The surface this binder covers belongs to an ASCH domain-containing protein from Alphaproteobacteria. It is a mixed patch: stretches of helix, one strand that can pair with a strand of the binder, and the loops around them. The binder is an 88-residue minibinder that lays its own strands and one helix across that patch.

Target sequence: MAIDIQKFLEIFLDERGLHRTHEKVLYVQFILSSDEADYSFKNVFSGKRSAMFRIKQWFTSQDMSIPEIGYIIVLTDYFGQAHAVVEITDIKTVTYKNFTQEMALAAGVEGGDLDVWRATRQAAIMADCEAMKIVFHEDIEIMAMWFDLLYPQ
Starting binder sequence: MRYRLRVQKVKLPEPLPSDRVYAVSLIGRPPNRAILQVFFPNGDVYVIDARGDLSEILEVLYEIAREAVEEDSEEALEKILEAALARA

On the target, the greasy ground is A123, M126 and A127 on one helix, W58 on another, and M64 in a loop. The exposed strand runs through Y27, V28 and Q29, and Y78, F79 and G80 form a loop at the far side. Charge comes from D63, D128, E130 and R54. In the starting design, binder L12 sat on the A123/M126/A127 patch, I27 and I35 met W58, and Y62 reached the strand and the far loop.

Every structure and every binding call below was computed, with interface scores standing in for experiments nobody has run.

Mutant 1: R20S

The effect of R20S on binding was predicted to be neutral, so the working design stayed as it was. R20 sits in a binder loop, where it only grazed the target's S33. The much smaller, uncharged serine grazed the same residue. Elsewhere, binder L26 picked up contact with F59. The likely reason for the flat result is that arginine was doing little here, so there was little to lose.

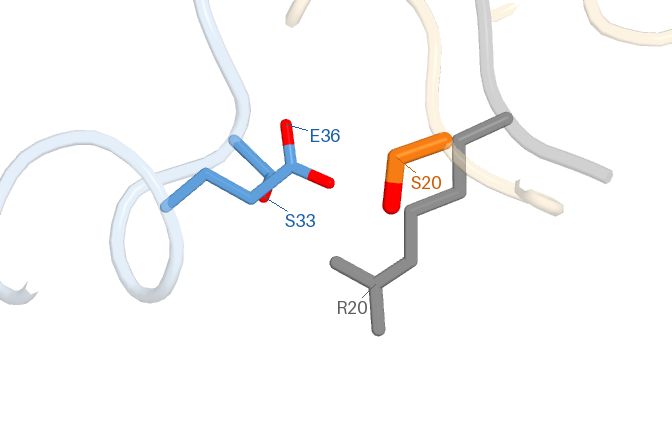
Close-up of R20S, with the old side chain in gray, the new one in orange and the target's S33 and E36 in blue. In every panel, a dashed line is a polar contact in that particular model; the text counts only contacts that most of the models share.

Mutant 2: V10I/S25H

What V10I/S25H did to binding, according to the prediction, was strengthen it, and both mutations were carried forward. V10, on the binder's first strand, had rested against the target's E130; isoleucine touched A127 and A131 as well. S25, on the second strand, had used its side chain to hydrogen-bond R54. Histidine gave that up and turned to Q29, with a hydrogen bond and close contact, while the backbone pairing with Q29 held. Q8 lost its bond to the backbone of A131. Isoleucine's extra bulk probably suits the greasy ground near A127, but the mutations came together and the gain can't be split between them.

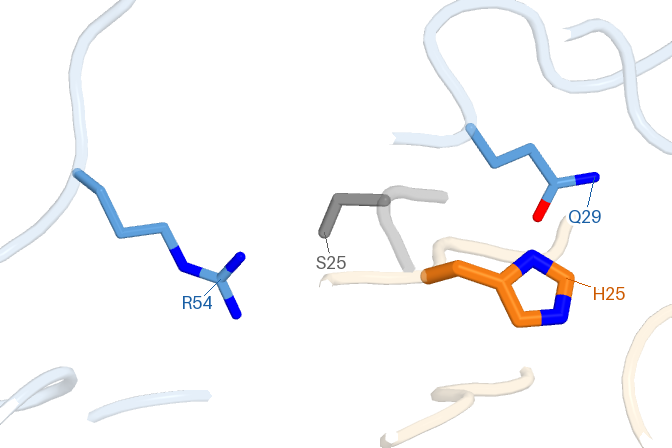
Close-up of S25H, with the target's Q29 and R54 drawn.

Mutant 3: R33H

Given R33H, the binder was expected to bind the target better than the working design, and the mutation was kept. R33 lies on the third strand, and its side chain had hydrogen-bonded both the side chain and the backbone of the target's Q62. Histidine dropped those bonds and settled against M64 instead. Nearby, binder R51 picked up a bond to the Q62 backbone, and R29 gained one to the backbone of E23. A plausible reading is that a smaller, aromatic side chain is a better neighbor for greasy M64 than a long charged one.

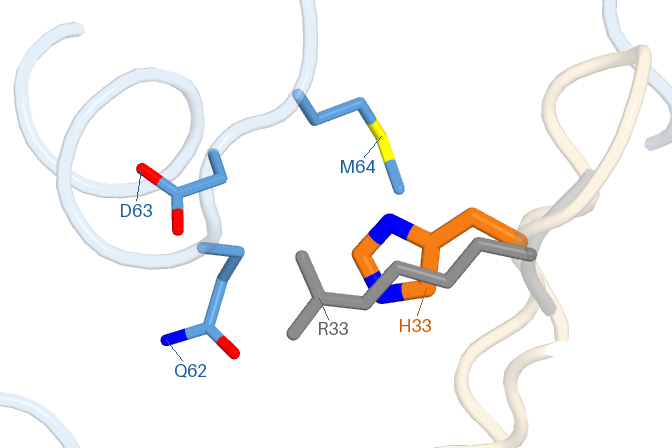
Close-up of R33H, with the target's Q62, D63 and M64 drawn.

Mutant 4: I10Y/V69S

With I10Y/V69S on board, the binder's engagement with the target was predicted to be badly impaired, and the working design was left alone. Y10 still lay against the target's E130 and A131, just as I10 had. On the helix, V69 had rested on Y78, and serine only brushed it. I27 also lost M64, and R29 lost its bond to the E23 backbone. Serine is small and polar, so it probably offers Y78 less than valine did. That may be only part of the story, since nothing here separates the two mutations.

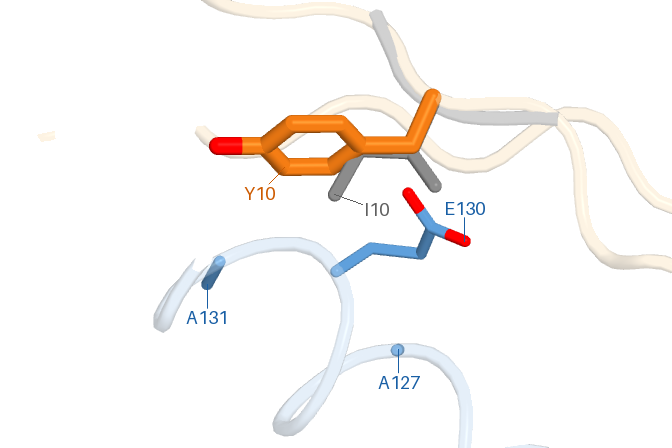
Close-up of I10Y, with the target's A127, E130 and A131 drawn.

Mutant 5: L26M

The entry for L26M reads: impaired binder, by prediction, and not carried forward. L26 is on the second strand, where its backbone paired with the target's Q29 and its side chain lay against the same residue. With methionine, that pairing was gone and the side chain rested on Y27. R29 also lost its hydrogen bonds to S65 and to the backbone of E23. Methionine is about as greasy as leucine but more flexible, so the likelier problem is the disturbed strand pairing rather than a loss of greasiness.

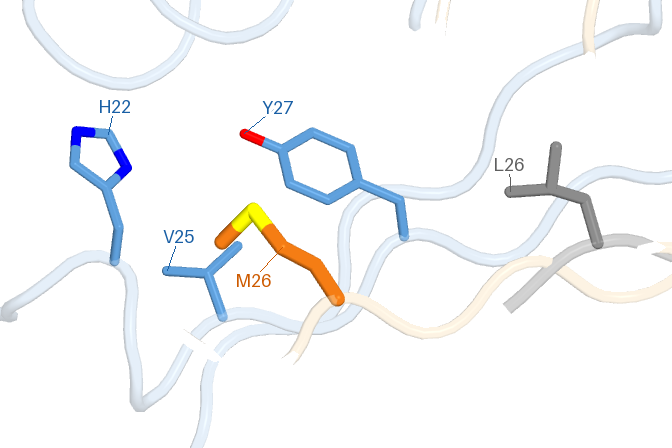
Close-up of L26M, the old binder laid onto the new pose, with the target's H22, V25 and Y27 drawn.

Mutant 6: L16M

The predicted effect of L16M on binding was detrimental, and the working design was unchanged. L16, in a binder loop, leaned on the target's A123, and methionine did the same. The differences showed up elsewhere. L26 lost its backbone pairing and side-chain contact with Q29, while H33 gained a hydrogen bond to the backbone of D63 and H25 touched Q29. The contact at position 16 doesn't explain the drop; the weakened pairing at L26 might, though why this mutation would cause it isn't clear.

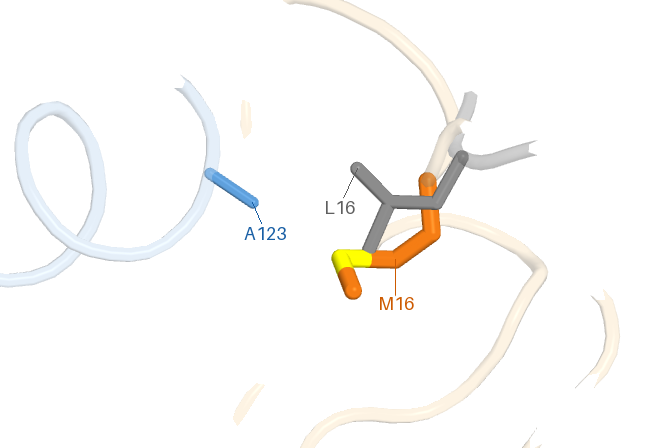
Close-up of L16M, with the target's A123 drawn.

Mutant 7: R29Q

What R29Q did to predicted binding was leave it about as it was, so it wasn't adopted at this point. R29, on the second strand, was busy: its side chain hydrogen-bonded the target's S65, Y71 and the backbones of H22 and E23, and it lay along E23, L26 and M64. Glutamine, shorter and uncharged, kept L26 and M64, touched S65 and hydrogen-bonded that residue's backbone. Glutamine can still hydrogen-bond without a charge, which may be why losing so many of arginine's contacts cost so little.

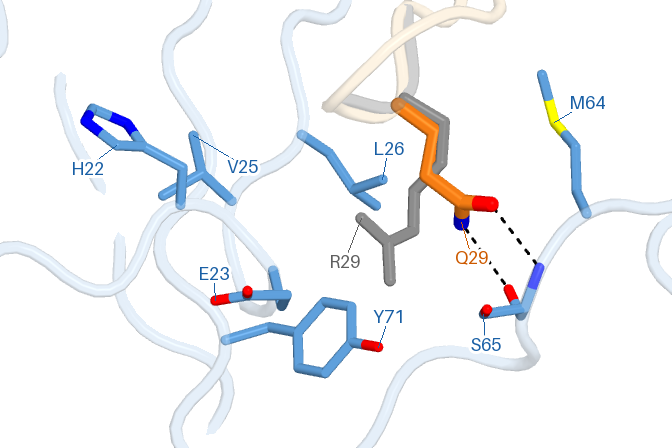
Close-up of R29Q, with the target's H22, E23, V25, L26, M64, S65 and Y71 drawn.

Mutant 8: L12K

If the binder were given L12K, it would be expected to bind the target far worse, and the mutation was dropped. L12 sits in a loop and had been tucked against the target's A123, M126 and A127. Lysine held no steady contact with the target at all. The inference is simple: a long, charged side chain has no good partner in a patch made of alanine and methionine, so the greasy contact was lost with nothing to replace it.

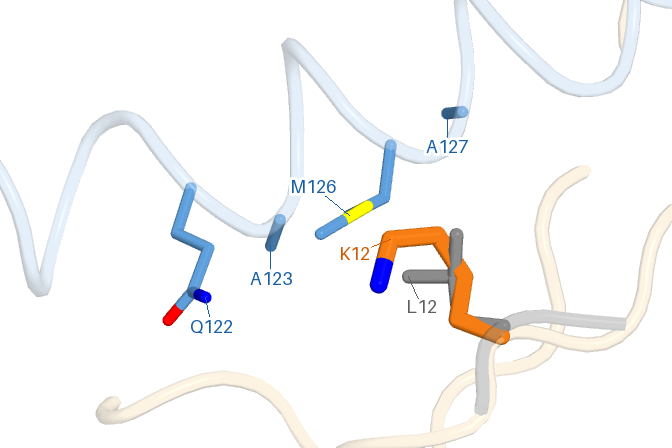
Close-up of L12K, with the target's Q122, A123, M126 and A127 drawn.

Mutant 9: H33Y/R66Y

Taking on H33Y/R66Y was predicted to leave the binder's engagement severely impaired, and the working design stood. On paper the contacts looked respectable. Y33 kept the target's M64 and added a hydrogen bond to Q62. Y66, on the helix, still lay against Y78 and F79 as R66 had, and E70 gained a bond to Y78. The losses were R29's bond to the E23 backbone and I35's contact with Q62. Those seem too modest for so large a drop, so the contacts don't really explain it, and neither mutation can be singled out.

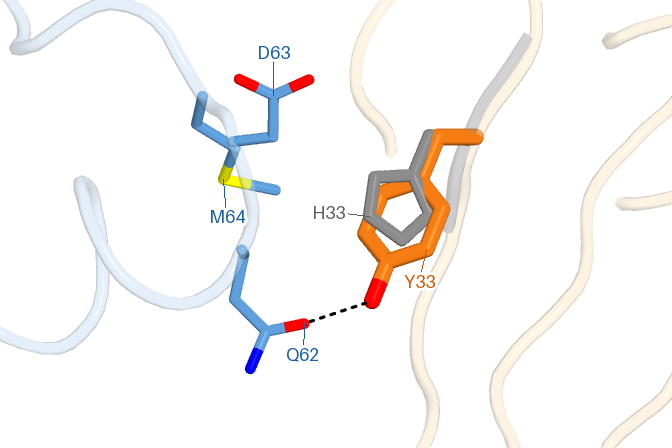
Close-up of H33Y, with the target's Q62, D63 and M64 drawn.

Mutant 10: Y62H

The entry for Y62H: a much impaired binder, as modelled, and not carried forward. Y62 is on the helix, where it hydrogen-bonded the target's T76 and spread across I5, Q29, Y78 and G80. Histidine kept G80 and bonded Q29, but lost I5, T76 and Y78. The second strand suffered too, with L26 losing its pairing with Q29 and G28 losing its pairing with Y27. Histidine's smaller, more polar ring probably can't span the space tyrosine had filled.

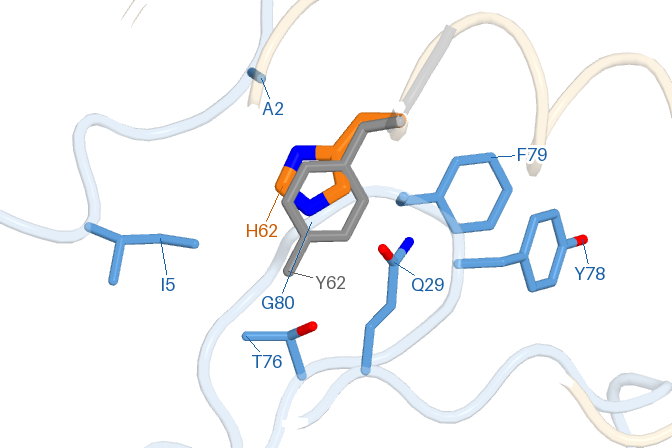
Close-up of Y62H, with the target's A2, I5, Q29, T76, Y78, F79 and G80 drawn.

Mutant 11: Y22H/L26Y

The effect of Y22H/L26Y on binding was predicted to be detrimental, and neither mutation was kept. Both sit on the second strand. Y22 had paired through its backbone with the target's S33 and touched A123; H22 rested on L32 instead. Y26 gave up Q29 and reached V28, W58, F59 and M64. In the same model, I27 lost W58 and M64. It looks as if the bulky tyrosine took over ground that I27 had been using, trading contacts rather than adding them. The share due to Y22H remains unknown.

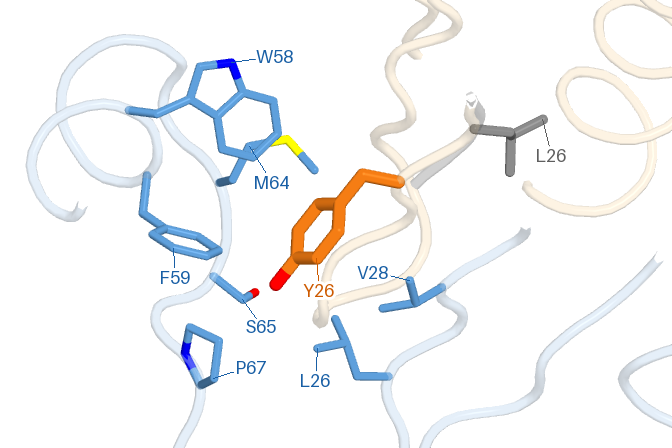
Close-up of L26Y, the old binder laid onto the new pose, with the target's L26, V28, W58, F59, M64, S65 and P67 drawn.

Mutant 12: L36T/E59Y

What L36T/E59Y did to predicted binding was weaken it, and by a wide margin, so the working design was unchanged. Neither position did much at the interface. L36, on the third strand, had no steady contact with the target before or after. E59, on the helix, had grazed A2, and tyrosine grazed I3. The visible changes were elsewhere: L26 swapped Q29 for W58, and I27 lost W58. The contacts of the mutated residues don't account for the size of the drop, and the two mutations weren't separated.

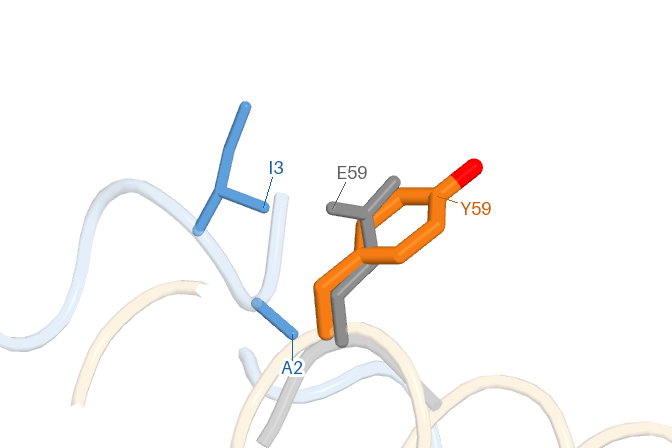
Close-up of E59Y, with the target's A2 and I3 drawn.

Mutant 13: R20A/A23F

Given R20A/A23F, the binder was expected to bind the target worse, and it wasn't adopted. In the working design, R20 now formed a salt bridge with the target's D35, which alanine could not make. On the second strand, A23 had only grazed L32, and phenylalanine pressed firmly against it. R29 lost its bond to the E23 backbone. Losing a charge pair may have outweighed the new greasy contact, but that is a guess, since the mutations came as a pair.

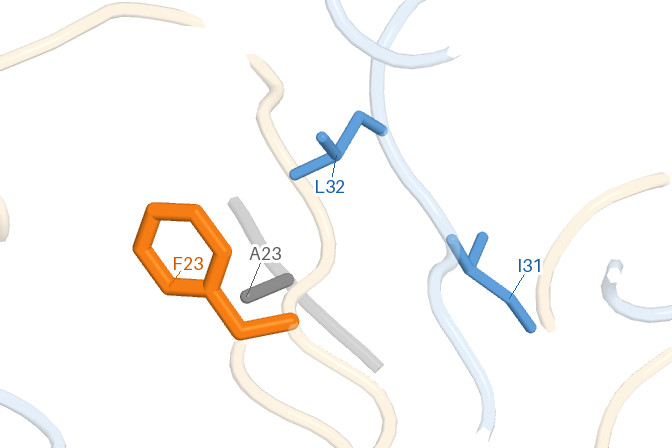
Close-up of A23F, with the target's I31 and L32 drawn.

Mutant 14: R29Q/V47Q

Taking on R29Q/V47Q was predicted to enhance the binder's engagement with the target, and both mutations joined the working design. Q29 again gave up arginine's wide set of bonds, keeping M64, S65 and a hydrogen bond to the S65 backbone. V47, on the fourth strand, had no steady contact with the target; glutamine hydrogen-bonded Q62. I10 regained A127, while R51 lost its bond to the Q62 backbone. R29Q alone had been about neutral against this same design, so the gain probably depends on V47Q, whose polar side chain suits a polar partner like Q62.

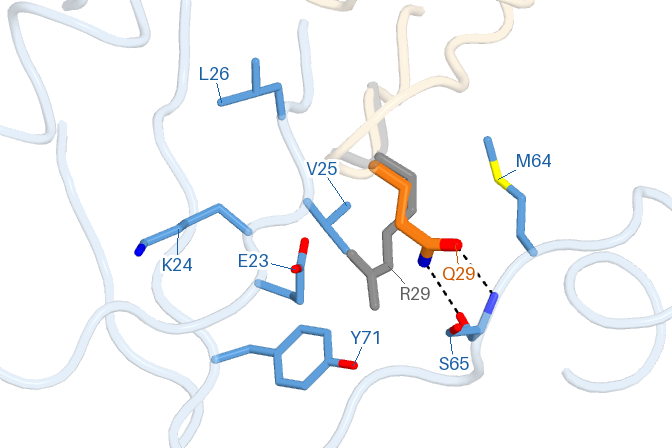
Close-up of R29Q, with the target's E23, K24, V25, L26, M64, S65 and Y71 drawn.

Mutant 15: S18T/A34E

The entry for S18T/A34E: a far weaker binder, by prediction, and the working design was kept. S18, in a loop, had grazed the target's S33, and A34, on the third strand, had grazed M64. The mutant's modelled placement was too uncertain to read new contacts from. A bulky, charged glutamate beside greasy M64 would be an awkward fit, which may have contributed, but the model can't confirm that or clear S18T.

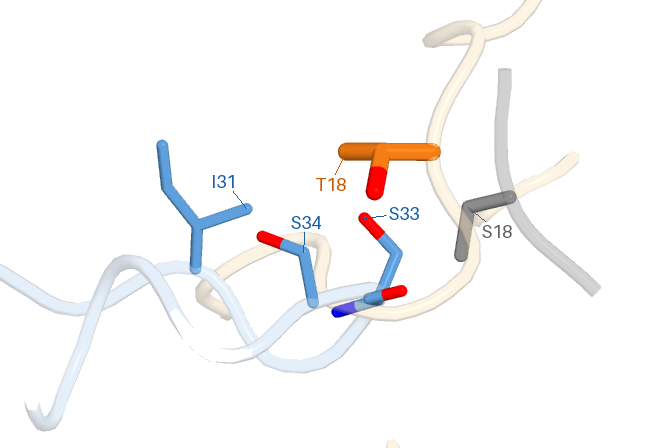
Close-up of S18T, the variant laid onto the earlier design's pose, with the target's I31, S33 and S34 drawn.

Mutant 16: I35H/Y62F

The effect of I35H/Y62F on binding was predicted to be detrimental, so neither mutation was carried forward. I35, on the third strand, had covered the target's W58, Q62 and M64; histidine held only W58. On the helix, phenylalanine kept G80 and touched Q29, but lost F79 and the hydrogen bond to T76, since it lacks tyrosine's hydroxyl. Q47 also lost its bond to Q62. Both swaps plausibly hurt, but the model doesn't say which hurt more.

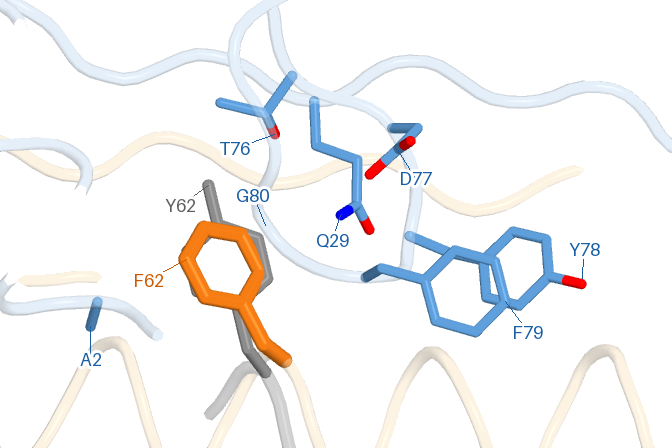
Close-up of Y62F, with the target's A2, Q29, T76, D77, Y78, F79 and G80 drawn.

Where it ended up

The best design overall was the working design after R29Q/V47Q. It carries V10I, S25H, R33H, R29Q and V47Q, and was predicted to be far better than the start.

Final binder sequence: MRYRLRVQKIKLPEPLPSDRVYAVHLIGQPPNHAILQVFFPNGDVYQIDARGDLSEILEVLYEIAREAVEEDSEEALEKILEAALARA

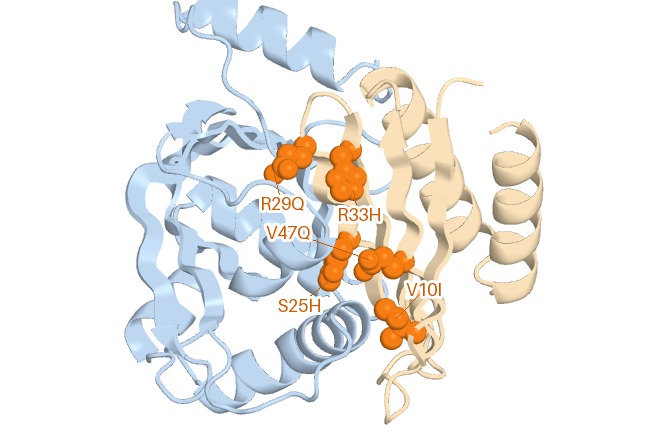
The whole final complex, target in pale blue and binder in pale orange, with the side chains that differ from the start shown as orange spheres.

What this target wants from a binder

The predictions favor greasy side chains against the A123/M126/A127 helix. L12 is the clearest case, because lysine there failed by itself. L16 also did better as leucine than as methionine, and F39 and V45 share that ground in the final model. I10 belongs here too, though its gain arrived alongside S25H, and its tyrosine version was tried only with V69S.

Around W58 and M64, I27 and I35 supply the greasy cover, and H33 was favored over arginine. Tyrosine at 33 was tested only together with R66Y, so it isn't ruled out. L26 is best left as leucine: methionine did worse, and so did tyrosine, though that came with Y22H.

At the far loop, position 62 wants tyrosine, which pairs a broad ring with a hydrogen bond to T76. Histidine was much worse, and phenylalanine also lost ground, with I35H alongside.

Polar side chains pay off at the polar spots: Q47 near Q62, Q37 with R54 and D128, and R51 in its salt bridge with D63. Position 29 accepts arginine or glutamine. What to avoid is charge on the alanine and methionine patch, a smaller ring at 62, and changes that disturb the second strand's pairing with Q29.